A methionine lies among the strands at this site, with valine and leucine nearby and aromatic residues and arginines on the surrounding loops. The target is a Zn-ribbon domain-containing OB-fold protein from Allopusillimonas ginsengisoli, and the binder is a 78-residue minibinder. All structures and binding outcomes here are computed, and none is measured.

Target sequence: MSDQQGMMPAAGAEATYFGFLRSGIWNIQQCQTCNRWIFYPREYCPHCQSPELRWRAPTGLGTVYSMSRVFARDGKGPLVLLVDLDEGVRIMGGAAEDNNEGLTIGARVSARLDNSGEESRILFVPMRGAQHEA

Starting binder: DERMELLEKLKEIAEKIKKQKEPPSEEQIEEVRKILKKLKEKFSMFSYFQELLDSLDEMKDPKEFAKNIMIFVEAYMQ

Structure prediction before any mutation:
């Protein structure tokens, strides 16, 4: 019950999410009552208040909604993306490569989990040909 | 809940700053900093918040300041 509580099944929703990430798995929640996907780990569905939430891997496919170069001390900061997943949730993540060619608002992207650093992060890569209809 | 209330406050401040011609005031910057620190402490999912926090005193353009705040607000107001 002490300092090892983070490994117990009773850990909160945030701890559970990070546990999956450390295991190399990107799971988010889907409400079993209203079937909506949820991002920010929670105990109750924000749409219908059901406690019946299950952890599932999303497809990771989405569309870039917004992007910004977050300011840093040396004038260079990470490129931050907001991506609307096909499942209907908005995810903040980064670009998978420093070269951001093909990353524009409206671009189709695919998620990749990056565990190489101190923090687990979701990175997005452009999908080839996915948005081509012009 | 407390997360949504904090995000709504950030949104209100950012929208006000976006419309002004002068740089954000010290009072506005400090209010944003306090909210961001509380969000970071209570909700460990907020990637890139330390970078935003470190940049608050450097962003003089009110529109750029507001844009950087709003990308974080829009990520988590759902």
């Amino acid at each position: 019950m002490s300092d090892q509580q983070g490994m117990m099944p009773a850990a909160g929703a945030e701890a559970t999410y990070f546990g999956f990430l450390r295991s190399g798995i990107w799971n988010i929640q889907q409400c079993q009552t209203c079937n909506r996907w949820i991002f920010y780990p929670r105990e109750y569905c924000p749409h219908c208040q059901s406690p019946e939430l299950r952890w599932r891997a999303p497809t990771g496919l989405g569309t870039v909604y917004s992007m910004s170069r977050v300011f840093a001390r040396d004038g260079k900061g990470p490129l931050v993306l907001l991506v609307d997943l096909d499942e209907g949730v908005r995810i903040m993540g980064g670009a998978a490569e420093d070269n951001n060619e093909g990353l524009t608002i409206g671009a189709r992207v695919s998620a990749r989990l990056d565990n190489s650093g101190e923090e687990s992060r979701i990175l997005f890569v452009p999908m080839r040909g996915a948005q081509h209809e012009a | 809940d407390e997360r949504m209330e904090l995000l709504e406050k950030l949104k209100e401040i950012a929208e006000k700053i976006k419309k002004q011609k002068e740089p954000p005031s010290e009072e506005q910057i400090e209010e944003v900093r306090k909210i961001l620190k509380k969000l970071k402490e209570k909700f460990s999912m907020f990637s890139y918040f330390q970078e935003l926090l470190d940049s608050l005193d450097e962003m003089k353009d009110p529109k750029e300041f507001a844009k950087n705040i709003m990308i974080f607000v829009e990520a988590y107001m759902q």

Each mutant is built on the best design so far, the incumbent. Replaced residues are the binder's, and the residues they touch are the target's.

Mutant 1 has alanine in place of loop residue Phe43, which grazes Glu14 and Tyr40. In helix 4, glutamine replaces Lys67, lightly touching Met67 and Ser68, and asparagine replaces Phe72, which rests on Met92. The predicted binding outcome, relative to the starting design, is a loss. Gln67 finds no steady partner and Asn72 only brushes Met92, a nonpolar side chain that probably suits an amide poorly.

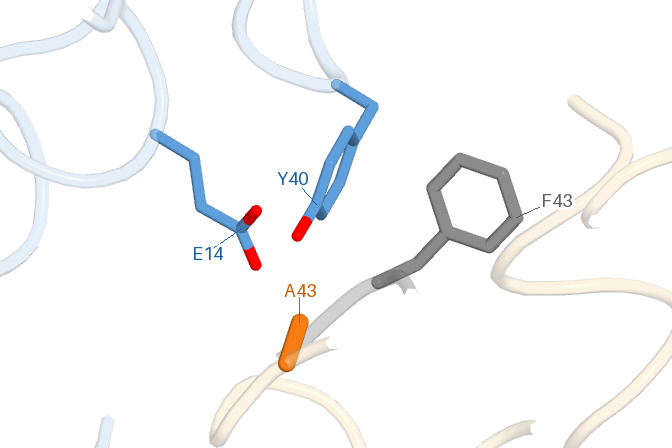
Alanine in place of Phe43 near Glu14 and Tyr40, with the old side chain gray, the new one orange and target residues blue. In every panel, a dashed line is a polar contact in that particular model; a bond that most other predictions lack is treated as absent in the text.

Mutant 2 has threonine in place of loop residue Ser44, which contacts Glu14 and Phe18. Threonine and alanine replace Ser55 and Glu58, both against Phe71 in helix 3, and tyrosine replaces Glu74, near Leu82 in helix 4. Against the incumbent, its computed binding is judged worse. Thr55 nearly leaves Phe71, and the binder's Asn68 loses its hydrogen bond to Ser68. Together, small losses may outweigh Ala58's added contact with Arg73.

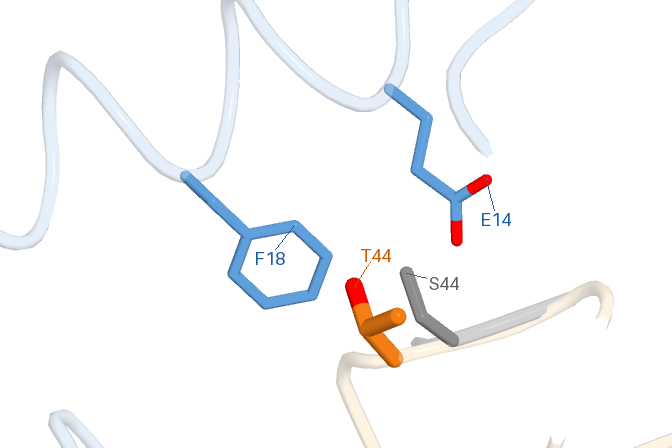
Threonine in place of Ser44, with target Glu14 and Phe18.

Mutant 3 has glutamine in place of Ser44 and of Asn68, the helix 4 partner of Ser68. Glutamate replaces Tyr48, which lies across Pro78, Val80, Met92 and Gly93 from helix 3. The modelled hold on the target is tighter. Gln44 keeps Phe18 and Glu48 keeps only Val80, but Gln68 hydrogen-bonds to the backbone of Arg69 and Phe71 and leans on Val70. Its longer reach may contribute. All three replacements enter the incumbent.

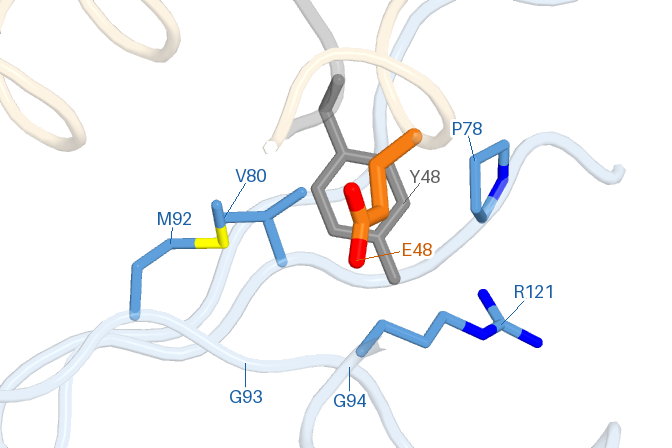
Glutamate in place of Tyr48, with target Val80, Met92 and Arg121.

Mutant 4 has tyrosine in place of Arg3, paired with Glu14 from helix 1, and valine in place of Phe43, now on Tyr40. Isoleucine replaces Phe49, which meets Val70 and Val80 from helix 3, and alanine replaces Gln68. The prediction is that binding is down. The binder shifts, Tyr3 and Val43 meet Pro9, and Ile49 has no lasting contact. Alanine cannot supply Gln68's hydrogen bonds, a plausible part of the cost.

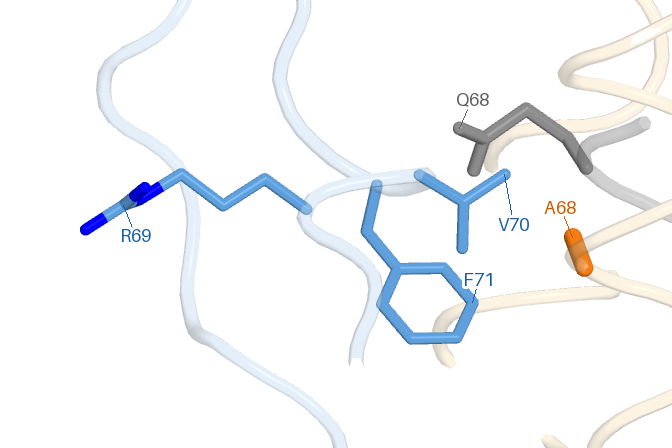
Alanine in place of Gln68, with target Arg69, Val70 and Phe71.

Mutant 5 has proline in place of Phe46 and Ser47, both by Glu119 where the loop enters helix 3. Leucine replaces Met59, a loop residue on Phe71, and lysine replaces Glu74. The complex is predicted to form more readily than the incumbent's. Pro46 reaches Met92 and Pro47 meets Glu119 and Arg121, while Leu59 and Lys74 leave contacts unchanged. Proline restricts the backbone and may steady this turn. All four are kept.

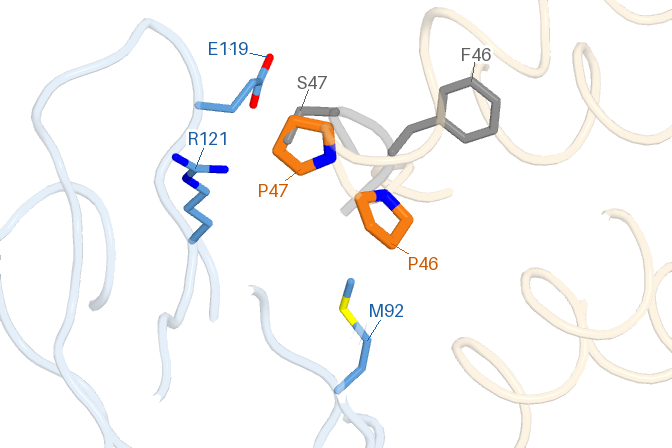
Prolines in place of Phe46 and Ser47, with target Met92, Glu119 and Arg121.

Mutant 6 changes helix 3, with tyrosine in place of Glu51, which touches Ala72 and bonds to Arg73's backbone, and isoleucine in place of Leu52, on Val70 and Phe71. Glutamate replaces Lys74, still grazing Leu82. These are expected to leave the binder attached far less tightly. Tyr51 spreads over Val70, Ala72 and Pro78 without the hydrogen bond, Ile52 scarcely reaches Val70, and the binder's Phe49 loses both valines. The new ring may be displacing its neighbors.

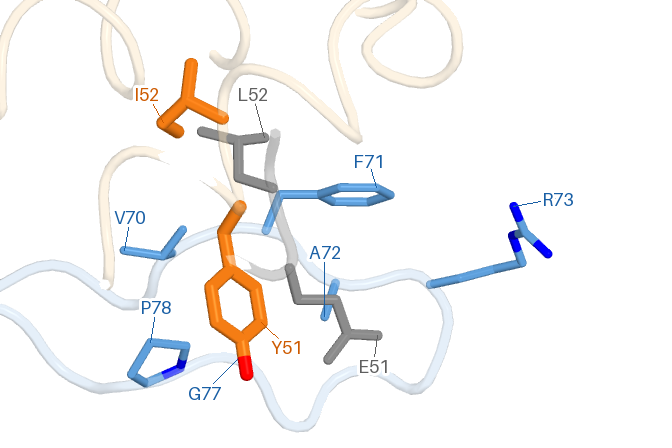
Tyrosine and isoleucine in place of Glu51 and Leu52, with target Val70, Phe71 and Ala72.

Mutant 7 has tyrosine in place of Gln44, beside Glu14 and Phe18, glutamate in place of Leu52, and tryptophan in place of Glu58, now salt-bridged to Arg73. The computed outcome is a large loss. No reliable placement of the binder emerges, so contacts cannot explain it. A charge facing nonpolar Val70 and Phe71 is one suspect.

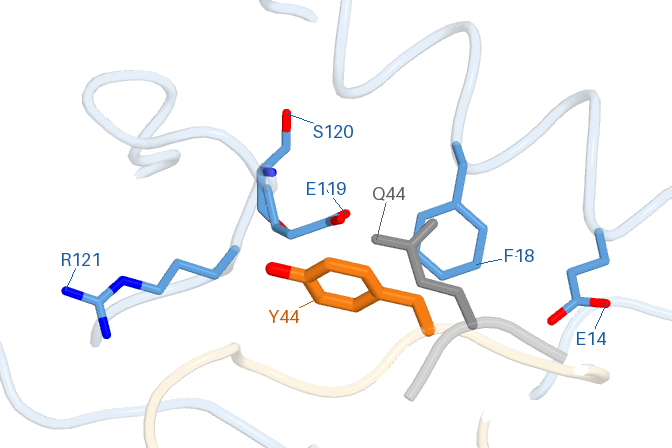
Tyrosine in place of Gln44, laid onto the earlier pose, with target Glu14, Phe18 and Arg121.

Mutant 8 has valine in place of Arg3, now against Tyr40 and near the like-charged Arg42. In helix 3, glycine replaces Asp54, which has no regular partner, and histidine replaces Glu58. Its predicted binding is judged much worse. Val3 and Gly54 make no steady contact, and His58 touches Phe71 and hydrogen-bonds to Arg73. The lost salt bridge may matter, as may glycine's tendency to loosen a helix.

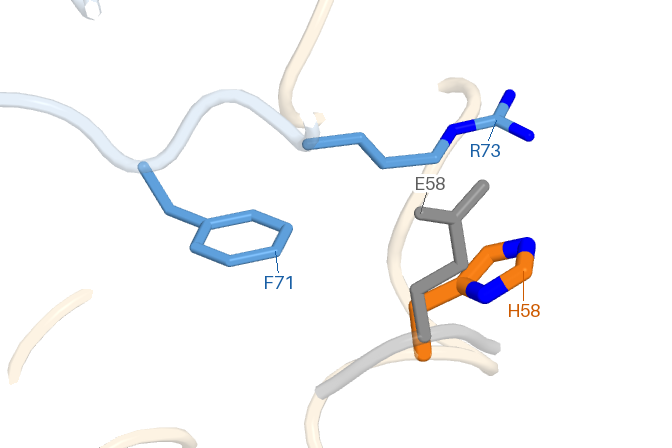
Histidine in place of Glu58, with target Phe71 and Arg73.

Mutant 9 has leucine in place of Gln44 and tyrosine in place of Pro47, which rests on Glu119 and Arg121. Lysine replaces Glu48, by now touching Pro78, Val80 and Met92 and salt-bridged to Arg121. The modelled hold is far looser. Leu44 retains Glu14 and Phe18, and Tyr47 hydrogen-bonds to Arg121, but Lys48 keeps only Pro78. Reversing the charge beside an arginine is a likely penalty.

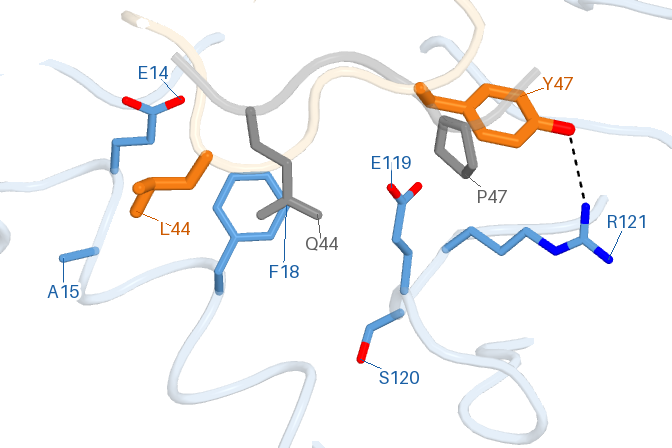
Leucine and tyrosine in place of Gln44 and Pro47, with target Glu14, Phe18 and Arg121.

Mutant 10 has isoleucine in place of Leu52, on Val70 and Phe71, and of Phe72, now without a steady partner. Glutamate replaces Lys74, at the edge of Leu82. The call from the prediction is that binding is up. The binder resettles with Ile52 on Val80, Ile72 on Met92, and Glu74 against Leu82 and salt-bridged to Arg90. Mutant 6 shares the replacements at 52 and 74, so the difference lies in gaining Ile72, keeping Glu51, or both. All three are carried forward.

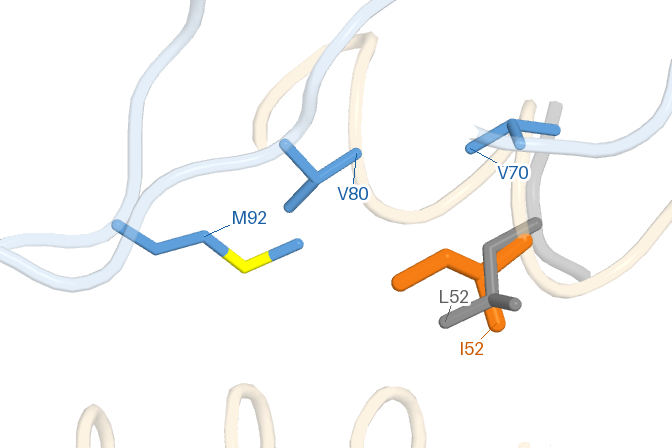
Isoleucine in place of Leu52, the old binder laid onto the new pose, with target Val70, Val80 and Met92.

Mutant 11 has methionine in place of Glu48, which now bonds to Arg121 and Gly94's backbone. Leucine replaces Glu58, on Phe71, and alanine replaces Tyr76, on Tyr40 from helix 4. Leucine also replaces terminal Gln78, which hydrogen-bonds to the backbone of Phe39 and Arg90. This mutant is predicted to associate far less readily. Met48 lies on Val80 and Met92, Leu58 on Phe71 and Arg73, and Leu78 on Arg90 alone, while Ala76 loses contact. Nonpolar packing seems a poor exchange for the polar bonds.

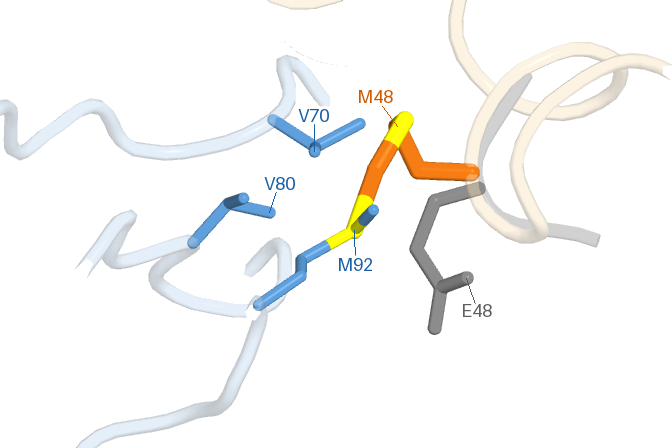
Methionine in place of Glu48, the old binder laid onto the new pose, with target Val70, Val80 and Met92.

Mutant 12 alters helix 4, with lysine in place of Glu64 and arginine in place of Lys67, which hydrogen-bond to Ser68 and Met67's backbone respectively. Methionine replaces Glu74, the partner of Arg90, and aspartate replaces Ala75, just short of Phe39, Leu82 and Met92. The binder is expected to hold much less tightly. Its position is too uncertain to assign contacts, though burying aspartate among those nonpolar residues could be costly.

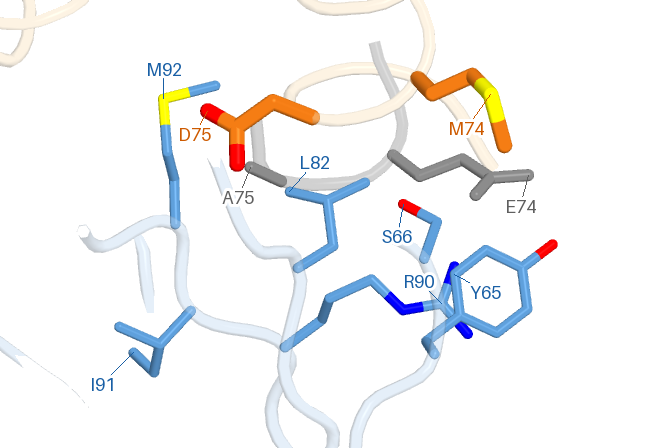
Methionine and aspartate in place of Glu74 and Ala75, with target Leu82, Arg90 and Met92.

Mutant 13 has tyrosine in place of loop residues Phe43, on Tyr40, and Met45, grazing Glu119. Isoleucine and glutamine replace Glu48 and Glu74, the partners of Arg121 and Arg90. The predicted outcome is a large loss. The binder moves, and neither tyrosine packs firmly. Ile48 covers Val70, Pro78, Val80 and Met92, and Gln74 keeps Leu82, but both salt bridges disappear, which probably outweighs that packing.

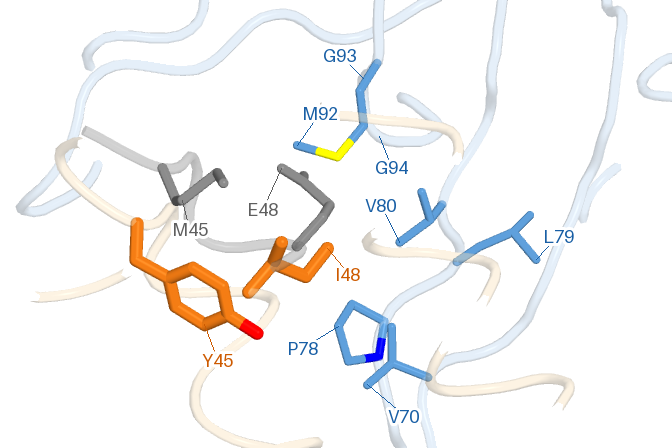
Tyrosine and isoleucine in place of Met45 and Glu48, with target Val70, Pro78, Val80 and Met92.

Mutant 14 has serine in place of Glu51, now on Val70 and Pro78. Phenylalanine, glutamate and glutamine replace Glu64, Lys67 and Glu74, which bond to Ser68, Met67 and Arg90 in turn. Its computed binding is judged far worse. In a shifted pose, Ser51 bonds to Phe71's backbone and Phe64 meets its ring, but the old polar links from helix 4 are gone. Those links may be what keeps the helix seated.

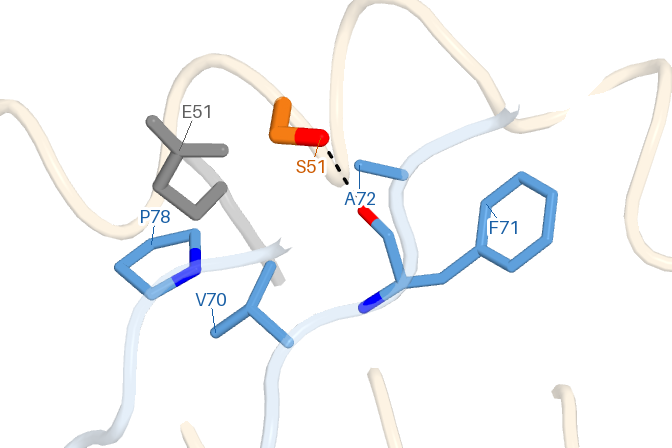
Serine in place of Glu51, with target Val70, Phe71 and Pro78.

Mutant 15 has isoleucine in place of Met45, near Glu119, and of Glu58, on Phe71. Methionine replaces Ile71, nestled among Ser66, Met67, Val80, Leu82 and Met92 in helix 4. The modelled hold is looser. Neither isoleucine engages much, and Met71 trades Met92 for Leu81. The binder's Ile52, Ile72 and Glu74 lose Val80, Met92 and the Arg90 salt bridge respectively, suggesting that the longer chain disturbs the fit.

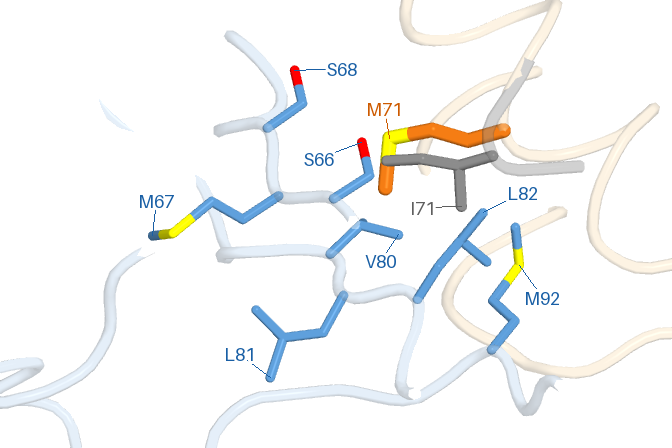
Methionine in place of Ile71, with target Met67, Val80, Leu82 and Met92.

Mutant 16 has glutamine in place of Glu51, beside Val70 and Pro78, glycine in place of Glu74, paired with Arg90, and leucine in place of Ala75, which skims Met92. The prediction is that binding is sharply down. Gln51 bonds to Phe71's backbone and Leu75 reaches Met92, but the binder shifts and the Arg90 pairing is lost. Glycine may also weaken helix 4.

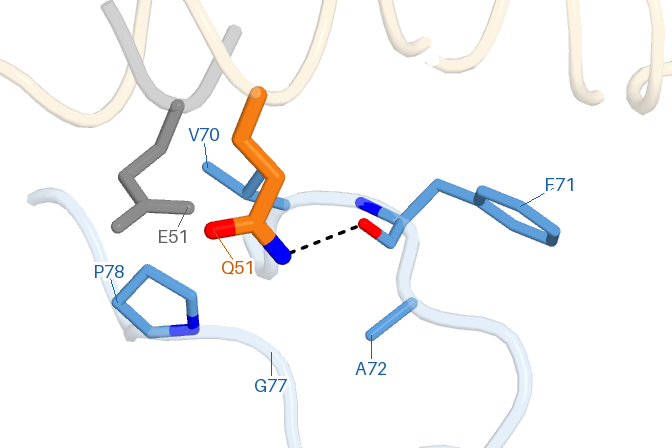
Glutamine in place of Glu51, with target Val70, Phe71 and Pro78.

Mutant 17 has aspartate in place of Glu64 and arginine in place of Lys67, the partners of Ser68 and Met67, and phenylalanine in place of the lightly engaged Ala75. It is predicted to associate much less readily. Both hydrogen bonds go. Phe75 contacts Phe39, Tyr40, Leu82, Ile91 and Met92, yet the binder's Ile71 loses Ser66 and Met92, so the ring may be wedging the helix outward.

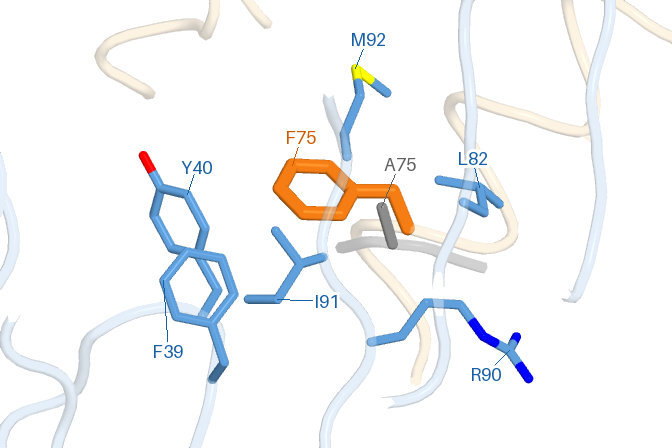
Phenylalanine in place of Ala75, with target Phe39, Tyr40, Leu82 and Met92.

The best design overall is mutant 10, with a confidently modelled interface and predicted binding far better than the start's. It carries Gln44, Pro46, Pro47, Glu48, Ile52, Leu59, Gln68 and Ile72, with Glu74 restored.

Final binder: DERMELLEKLKEIAEKIKKQKEPPSEEQIEEVRKILKKLKEKFQMPPEFQEILDSLDELKDPKEFAKQIMIIVEAYMQ

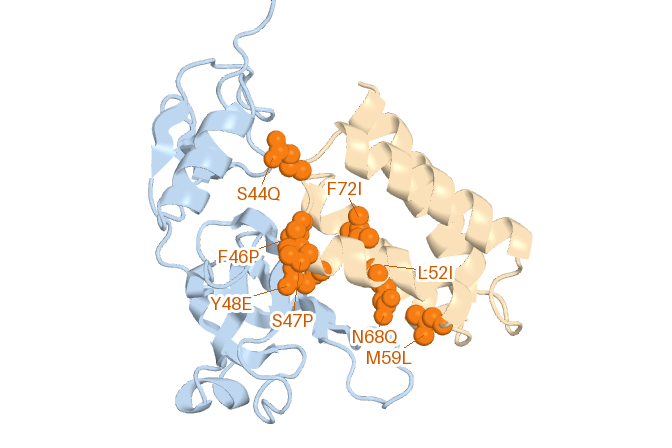
The final complex, target pale blue and binder pale orange, with side chains changed from the start as orange spheres.

The predictions favor a compact nonpolar center bordered by polar anchors, although every mutant combines replacements and individual credit remains an inference. The target's Val80, Leu82 and Met92 suit the binder's Ile52, Ile71 and Ile72, with a small alanine at 75. Its Arg121 and Arg90 pair with binder Glu48 and Glu74, the latter paying off apparently only in the final pose. The target's stretch from Met67 to Arg69 takes hydrogen bonds from Glu64, Lys67 and Gln68, and the backbone of its Phe39 and Arg90 takes them from Gln78. At the margins, binder Phe43 and Tyr76 lie on Tyr40, and Glu51 and Glu58 rest along the loops around Val70 and Phe71.

The predictions argue against a positive or nonpolar side chain at binder position 48, bulk or charge at 75, glycine within the helices, and giving up polar anchors for extra hydrophobic contact.